# Recognition of a Myxococcia arsenate reductase family protein by an antibody Fv

Target, an arsenate reductase family protein from Myxococcia: MTVTLYQYPKCSTCRKAANWLEQQGIAYTSVHLVEATPEAPVLQDLWSRSGLPLKKLFNTAGQSYRAGNWKDRLASTSDDDALASLASDGMLIKRPLLDVGNTVLVGFREDAYRDALTS

Starting Fv: VH: EVQLVESGGGLVQPGGSLRLSCAASGFTFSSNYIHWVRQAPGKGLEWVAYINLSWGSTSYADSVKGRFTISADTSKNTAYLQMNSLRAEDTAVYYCARDPEYYIGGSGITSLMTFGYWGQGTLVTVSS VL: DIQMTQSPSSLSASVGDRVTITCRASQSIYNSLAWYQQKPGKAPKLLIYSADNLESGVPSRFSGSRSGTDFTLTISSLQPEDFATYYCQQNRRISGTFGQGTKVEIK

A model of the two together, with the target as the first chain:
Amino acid sequence: MTVTLYQYPKCSTCRKAANWLEQQGIAYTSVHLVEATPEAPVLQDLWSRSGLPLKKLFNTAGQSYRAGNWKDRLASTSDDDALASLASDGMLIKRPLLDVGNTVLVGFREDAYRDALTS
Amino acid sequence: EVQLVESGGGLVQPGGSLRLSCAASGFTFSSNYIHWVRQAPGKGLEWVAYINLSWGSTSYADSVKGRFTISADTSKNTAYLQMNSLRAEDTAVYYCARDPEYYIGGSGITSLMTFGYWGQGTLVTVSS
Amino acid sequence: DIQMTQSPSSLSASVGDRVTITCRASQSIYNSLAWYQQKPGKAPKLLIYSADNLESGVPSRFSGSRSGTDFTLTISSLQPEDFATYYCQQNRRISGTFGQGTKVEIK
Repeated sequence: MTVTLYQYPKCSTCRKAANWLEQQGIAYTSVHLVEATPEAPVLQDLWSRSGLPLKKLFNTAGQSYRAGNWKDRLASTSDDDALASLASDGMLIKRPLLDVGNTVLVGFREDAYRDALTS
Repeated sequence: EVQLVESGGGLVQPGGSLRLSCAASGFTFSSNYIHWVRQAPGKGLEWVAYINLSWGSTSYADSVKGRFTISADTSKNTAYLQMNSLRAEDTAVYYCARDPEYYIGGSGITSLMTFGYWGQGTLVTVSS
Repeated sequence: DIQMTQSPSSLSASVGDRVTITCRASQSIYNSLAWYQQKPGKAPKLLIYSADNLESGVPSRFSGSRSGTDFTLTISSLQPEDFATYYCQQNRRISGTFGQGTKVEIK
């Protein structure tokens, strides 16, 4: 499967994920979440394959999340509007995201990465 | 315009050492992987090593691990390949190649180990 | 370890011919394959990335395709400047293994 890492390279968690993939010998595709922010249809597809609630795709620790008052807004925002907001601001997207084809991993957990890439 | 210029090749005896340089211009140096890829006379291409210029992480082909060291000086936009304990089978033209850390602009997808820009190469001959 | 087997090792063709070069991966690499052109005394030049995407500035007579672990580079109408050696490269693994090359000679 093609392995795609959606990342912000100056993010330390993203660097941990990238370093782990490289140490495993995996040549991944890299997408810069700010310079090449995925469009809403792409984000919808990534979300559906993550198996997680849409709120997990939000970078809750980031300035964009706080500035947009997303803690209060998410429960009353439609999925379509939430996806459009993520697509309009790459700093709002939780990172890293790892697309391994059949599944999408949100955040970096070494055990989850290992399990997904040994299938 | 993107340019990569290798230097430092030459004739060396087995067991000897050489240091290759790859001087880069025309792009943001620190947002890239720099690779060395070699080609023995009349033979195909073999990847040797890379360095990620943002974080300094490195990787090596098994054939050169423990003998070669890749490094960079970002203030000089230059990558280096220190080659120690040279063997006859290390005889090759050594190319440096650019691999952007991530895709910026356009519609293409950039994957690690995809070499869009190459230098012209420098010849290393290991012979008694 | 992923091995890349190219065929043929060489071929001769006339200007205007359709030329096909095949590369087979020893295991699934999905679309993680690049094609390079190398002229004598020159560095390789990237032609195709991700199996079927044409690199910017490469003539449209070049195309790539995949069927399982078999990859094909096609030159739809061979030109005199296409005399070169062509290499495939897997980039699924960091080893970045190249095929052994296919030399194309123009009659």

The site spans a target helix bearing Arg15 and Glu22, the Gly25–Tyr28 loop and the following strand, with Met1 and Pro9 nearby. CDR-H3 pairs backbone to backbone with target Tyr28 and Ser30, and CDR-L3 with Gly25 and Ala27. Antibody residues are marked HC (heavy chain) or LC (light chain) and numbered sequentially along each chain.

All structures and outcomes here come from computation, not measurement. Each mutant is compared with the reference, the best design up to that point.

## 1. LC Ile94

Changing LC Ile94 to Val is computed to be strongly unfavorable. In CDR-L3, the isoleucine packs against target Glu22, Gly25, Ile26 and Ala27 and hydrogen-bonds to Gly25 through the backbone. Valine is just one carbon smaller, yet no reliable complex is predicted, suggesting a closely fitted niche.

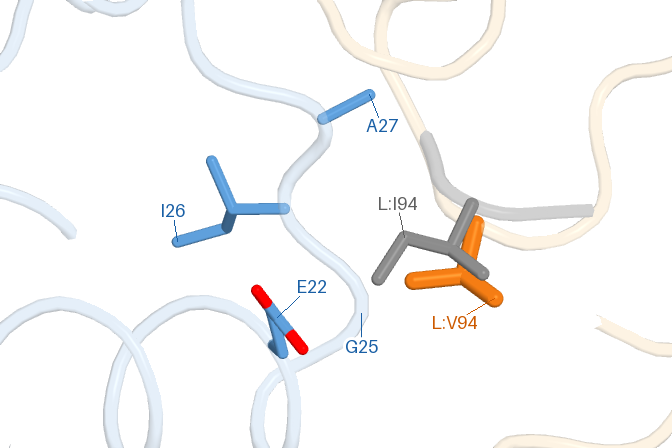
LC Ile94 (old side chain, gray) to Val (new, orange), overlaid on the reference pose beside target Glu22 and Gly25–Ala27 (blue). Only one of the repeated predictions is pictured each time, with dashes for its possible hydrogen bonds; the text counts only contacts that most of the models share.

## 2. HC Tyr33, HC Leu112 and LC Tyr30

A mutant combining HC Tyr33 to Arg, HC Leu112 to Ile and LC Tyr30 to Arg ranks lower. HC Tyr33 hydrogen-bonds to target Glu22 and Tyr28, HC Leu112 packs against both, and LC Tyr30 rests on target Met1. Arginine might complement the glutamate, but the mutant's pose is uncertain and no single substitution can be blamed.

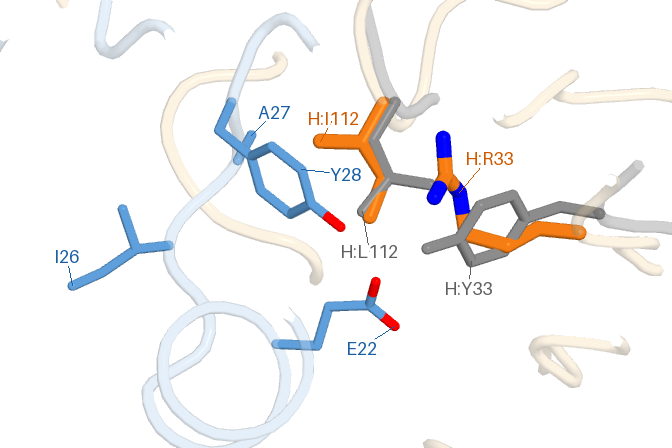
HC Leu112 to Ile and Tyr33 to Arg, with target Glu22 and Ile26–Tyr28.

## 3. LC Arg92

LC Arg92 to Asn is expected to help, and becomes the reference. Asparagine keeps the backbone bond to target Ala27 but gives up arginine's bond to the Met1 backbone, while HC Trp55 gains packing on target Ala18. A shorter, neutral side chain may let the Fv settle better.

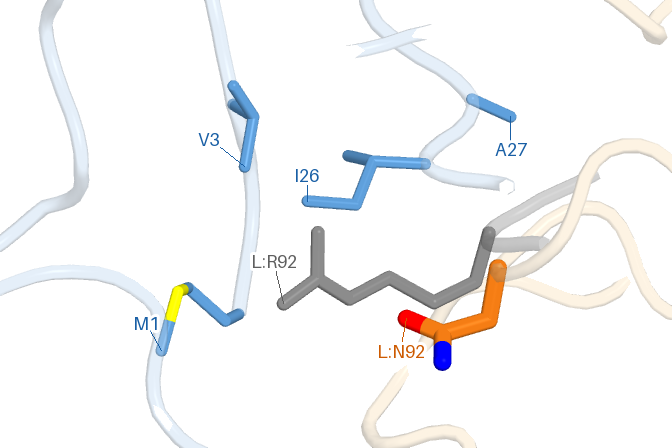
LC Arg92 to Asn, with target Met1, Val3, Ile26 and Ala27.

## 4. HC Ser31 and Leu112

Together, HC Ser31 to Asp and HC Leu112 to Ser rank far lower, without a dependable pose. HC Ser31 grazes target His32 and Glu35, so aspartate could meet repulsion from the glutamate. Leucine's packing on target Ala27 and Tyr28 is also at stake, and the effects cannot be separated.

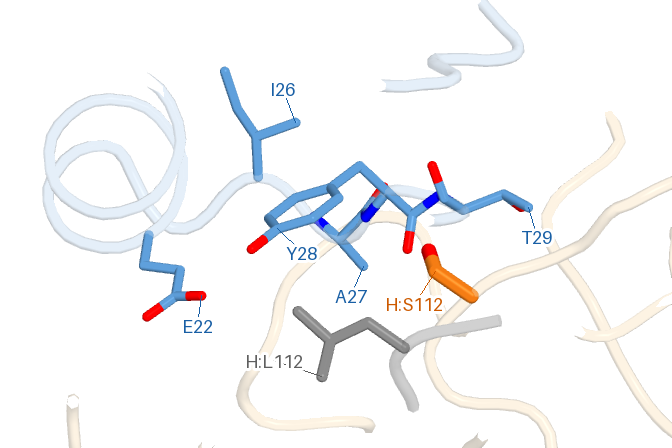
HC Leu112 to Ser on the reference pose, with target Glu22 and Ile26–Thr29.

## 5. HC Ile109 and Leu112

Pairing HC Ile109 to Met with HC Leu112 to Ser is predicted to hurt badly. The isoleucine packs on target Val31 and Ala36, where flexible methionine may fit less well. With no trustworthy pose, either CDR-H3 substitution could be responsible.

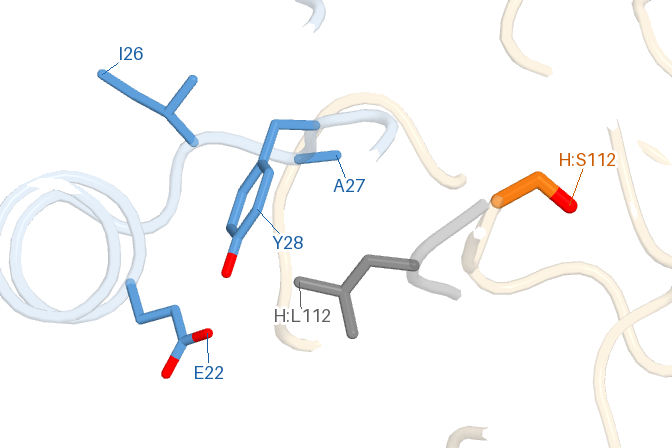
HC Leu112 to Ser, with target Glu22 and Ile26–Tyr28.

## 6. HC Ser54 and Trp55

HC Ser54 to Ile with HC Trp55 to Phe ranks higher, and both are carried forward. Isoleucine offers a larger nonpolar surface to target Pro9. Phenylalanine retains tryptophan's packing on target Arg15 and Ala18 and adds Gln7, Pro9 and Cys14, so the smaller ring appears to sit deeper.

Polar contacts shift too: HC Asn52 gains a hydrogen bond to target Glu22 as HC Tyr33 loses one, and HC Ser107 bonds to target Glu35. The credit belongs to the pair.

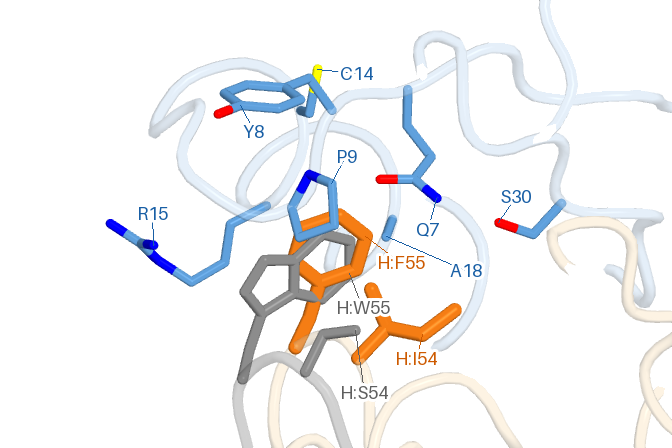
HC Trp55 to Phe and Ser54 to Ile, with target Gln7–Pro9, Cys14, Arg15 and Ala18.

## 7. HC Tyr33, Ile104 and Ser107

The combination of HC Tyr33 to Phe, Ile104 to Glu and Ser107 to Val is computed to be favorable and becomes the reference. Phenylalanine still packs on target Tyr28, without the hydrogen bond. Valine trades serine's bond to target Glu35 for a glancing touch, and HC position 104 makes no lasting contact before or after. These contacts do not explain the gain.

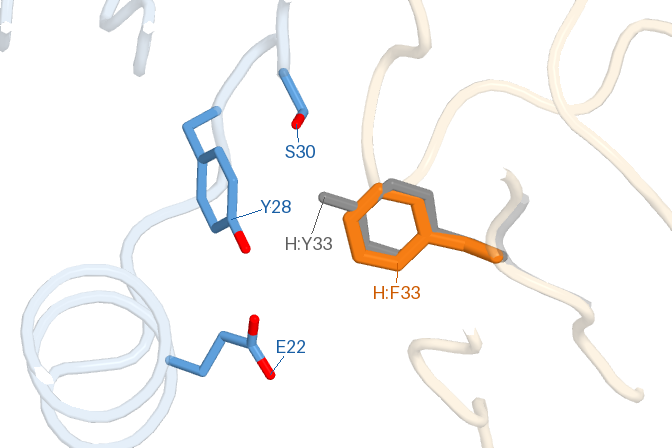
HC Tyr33 to Phe, with target Glu22, Tyr28 and Ser30.

## 8. HC Ser57

HC Ser57 to Thr leaves the ranking about level, so serine stays. Both hydroxyl-bearing residues hydrogen-bond to target Glu22. Threonine adds packing on target Asn19, with no evident benefit.

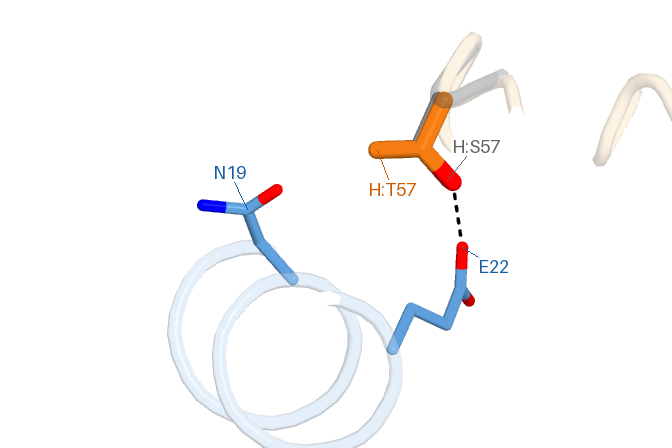
HC Ser57 to Thr, with target Asn19 and Glu22.

## 9. HC Tyr50, Ile54 and Ser111

Introducing HC Tyr50 to Leu, Ile54 to Thr and Ser111 to Gly drops the mutant far below the reference. The original residues respectively bond to and pack on target Glu22, cover Pro9 and bond to Thr29. Each replacement could weaken its contact, but the pose is too uncertain to say which matters.

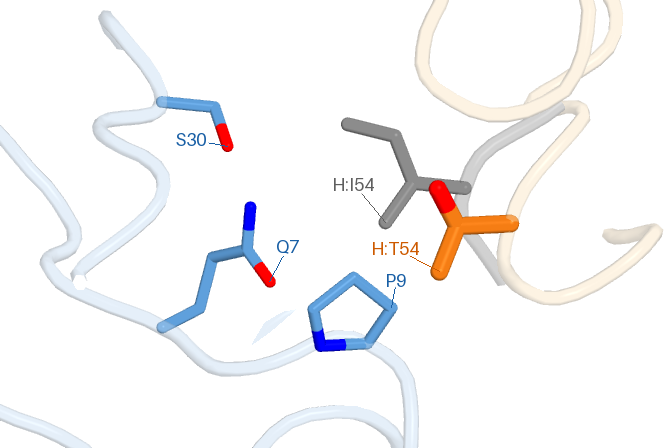
HC Ile54 to Thr on the reference pose, with target Gln7, Pro9 and Ser30.

## 10. HC Tyr50

On its own, HC Tyr50 to Gln is expected to hurt severely, and no convincing complex emerges. Glutamine can donate a hydrogen bond, but lacks the broad, rigid ring that tyrosine lays against target Glu22. That shape may be the important feature.

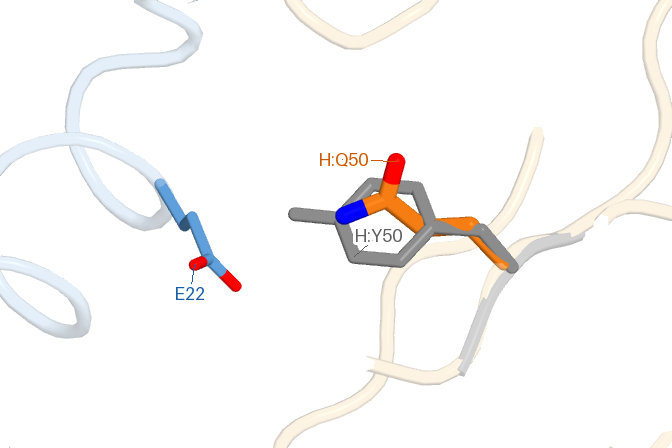
HC Tyr50 to Gln on the reference pose, with target Glu22.

## 11. HC Ser57, HC Gly108 and LC Asn92

With HC Ser57 to Thr, HC Gly108 to Asp and LC Asn92 to Asp, the design ranks much lower and has no clear pose. The threonine was neutral alone, so suspicion falls on the aspartates. They put negative charge at positions that pair with the backbones of target His32 and Ala27, where shedding water could be costly.

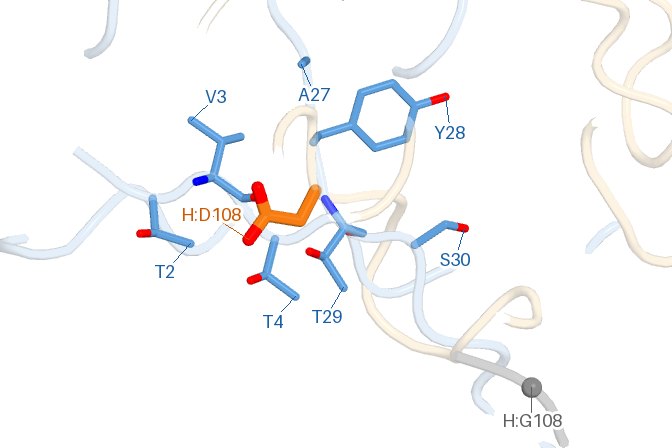
HC Gly108 to Asp on the reference pose, with target Thr2–Thr4 and Ala27–Ser30.

## 12. HC Asn52, Ile54 and Tyr103

The set HC Asn52 to Gly, Ile54 to Val and Tyr103 to Leu is computed to be very unfavorable. Valine still packs on target Pro9, and HC position 103 remains without steady contact. Glycine, however, removes asparagine's hydrogen bonds to target Glu22 and Tyr28, a plausible but unisolated cause. HC Phe33 also leaves target Tyr28, and LC Arg93 loses its bonds to the target Gln24–Gly25 backbone.

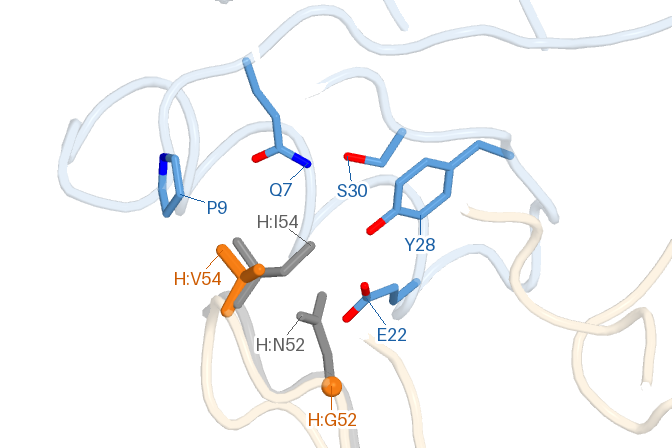
HC Ile54 to Val and Asn52 to Gly, with target Pro9, Glu22 and Tyr28.

## 13. HC Ile109 and LC Ile94

HC Ile109 to Gln plus LC Ile94 to Lys ranks far lower, with no reliable placement. Polar side chains replace the isoleucines that pack on target Val31 and Ala36 and against the Gly25–Ala27 loop. Lost hydrophobic fit at either site could account for this.

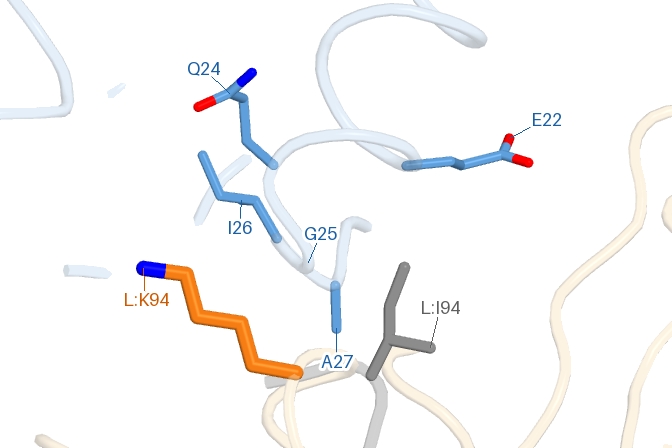
LC Ile94 to Lys on the reference pose, with target Glu22 and Gln24–Ala27.

## 14. HC Gly108

HC Gly108 to Leu is computed to be roughly neutral and is not retained. Glycine's backbone bond to target His32 gives way to light contact with Ser30, Val31 and Ala36. HC Ile109 loses target Ala36, while HC Val107 reaches target Val42 and HC Met113 meets target Ala27. Gains and losses seem to cancel.

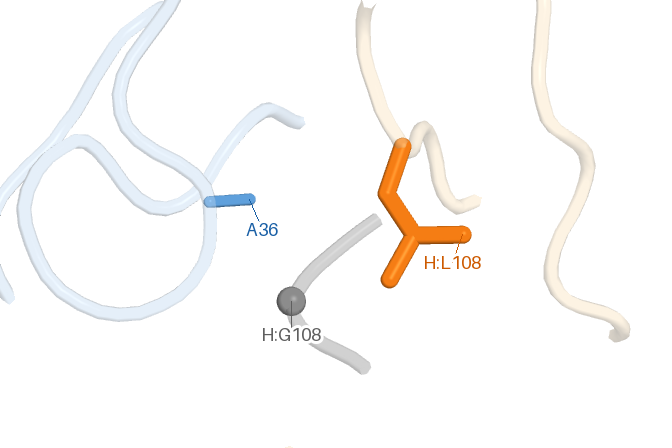
HC Gly108 to Leu near target Ala36, with the old binder laid onto the new pose.

## 15. HC Tyr50 and Leu112

HC Tyr50 to Phe with HC Leu112 to Ser ranks higher, making a new reference. Phenylalanine keeps the packing on target Glu22 without the hydrogen bond, supporting the importance of the ring. Serine preserves leucine's backbone pairing and packing with target Tyr28 and adds a side-chain bond to that residue's backbone. HC Tyr103 and Met113 gain packing on target Thr29 and Ala27, respectively.

The same serine appeared in mutants 4 and 5, so their poor showing probably reflects the accompanying substitutions or the earlier background.

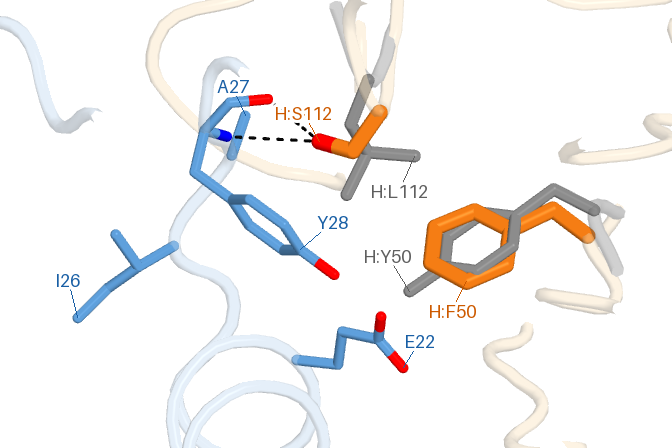
HC Leu112 to Ser and Tyr50 to Phe, with target Glu22 and Ile26–Tyr28.

## 16. HC Ser112 and LC Ile94

Combining HC Ser112 to Leu with LC Ile94 to Thr is predicted to hurt greatly, leaving the pose unresolved. Leucine cannot make serine's extra bond to target Tyr28, but earlier references accommodated it. Threonine, valine-sized and more polar, is the likelier cause against the target's Gly25–Ala27 loop.

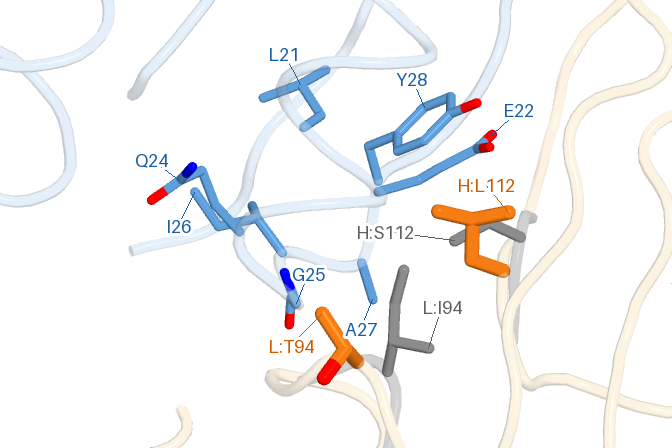
LC Ile94 to Thr and HC Ser112 to Leu on the reference pose, with target Glu22 and Gln24–Tyr28.

## The final design and what the target favors

Mutant 15 is the overall best, ranking far above the start with a confidently predicted interface. It carries LC Asn92 and HC Phe33, Phe50, Ile54, Phe55, Glu104, Val107 and Ser112.

Final Fv: VH: EVQLVESGGGLVQPGGSLRLSCAASGFTFSSNFIHWVRQAPGKGLEWVAFINLIFGSTSYADSVKGRFTISADTSKNTAYLQMNSLRAEDTAVYYCARDPEYYEGGVGITSSMTFGYWGQGTLVTVSS VL: DIQMTQSPSSLSASVGDRVTITCRASQSIYNSLAWYQQKPGKAPKLLIYSADNLESGVPSRFSGSRSGTDFTLTISSLQPEDFATYYCQQNNRISGTFGQGTKVEIK

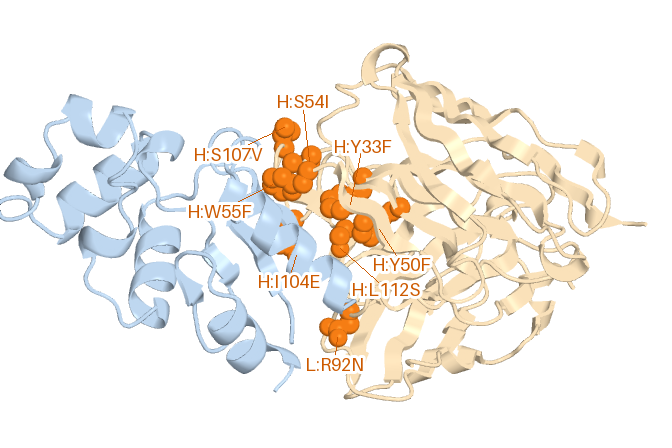
The final complex, with the target pale blue, the binder pale orange and side chains that differ from the start as orange spheres.

The predictions favor backbone pairing along the target's Gly25–His32 stretch, supplied by LC Ile94 and Asn92 and by HC Ser112, Thr110 and Gly108. Isoleucine is preferred at LC 94, where even valine falls far short, and a small neutral amide suits LC 92.

Around target Glu22 and Tyr28, they favor aromatic rings at HC 50 and 33, whose hydroxyls appear dispensable, with hydrogen bonds from HC Asn52 and Ser57. Nonpolar HC Ile54 and Phe55 suit the patch around target Pro9, Cys14 and Ala18, as HC Ile109 suits target Val31 and Ala36.

The clearest changes to avoid are shrinking LC Ile94 and losing the ring at HC 50. On evidence from combined substitutions only, the predictions also discourage removing the HC Asn52 side chain, replacing HC Ile109 and placing aspartates at the backbone-pairing positions.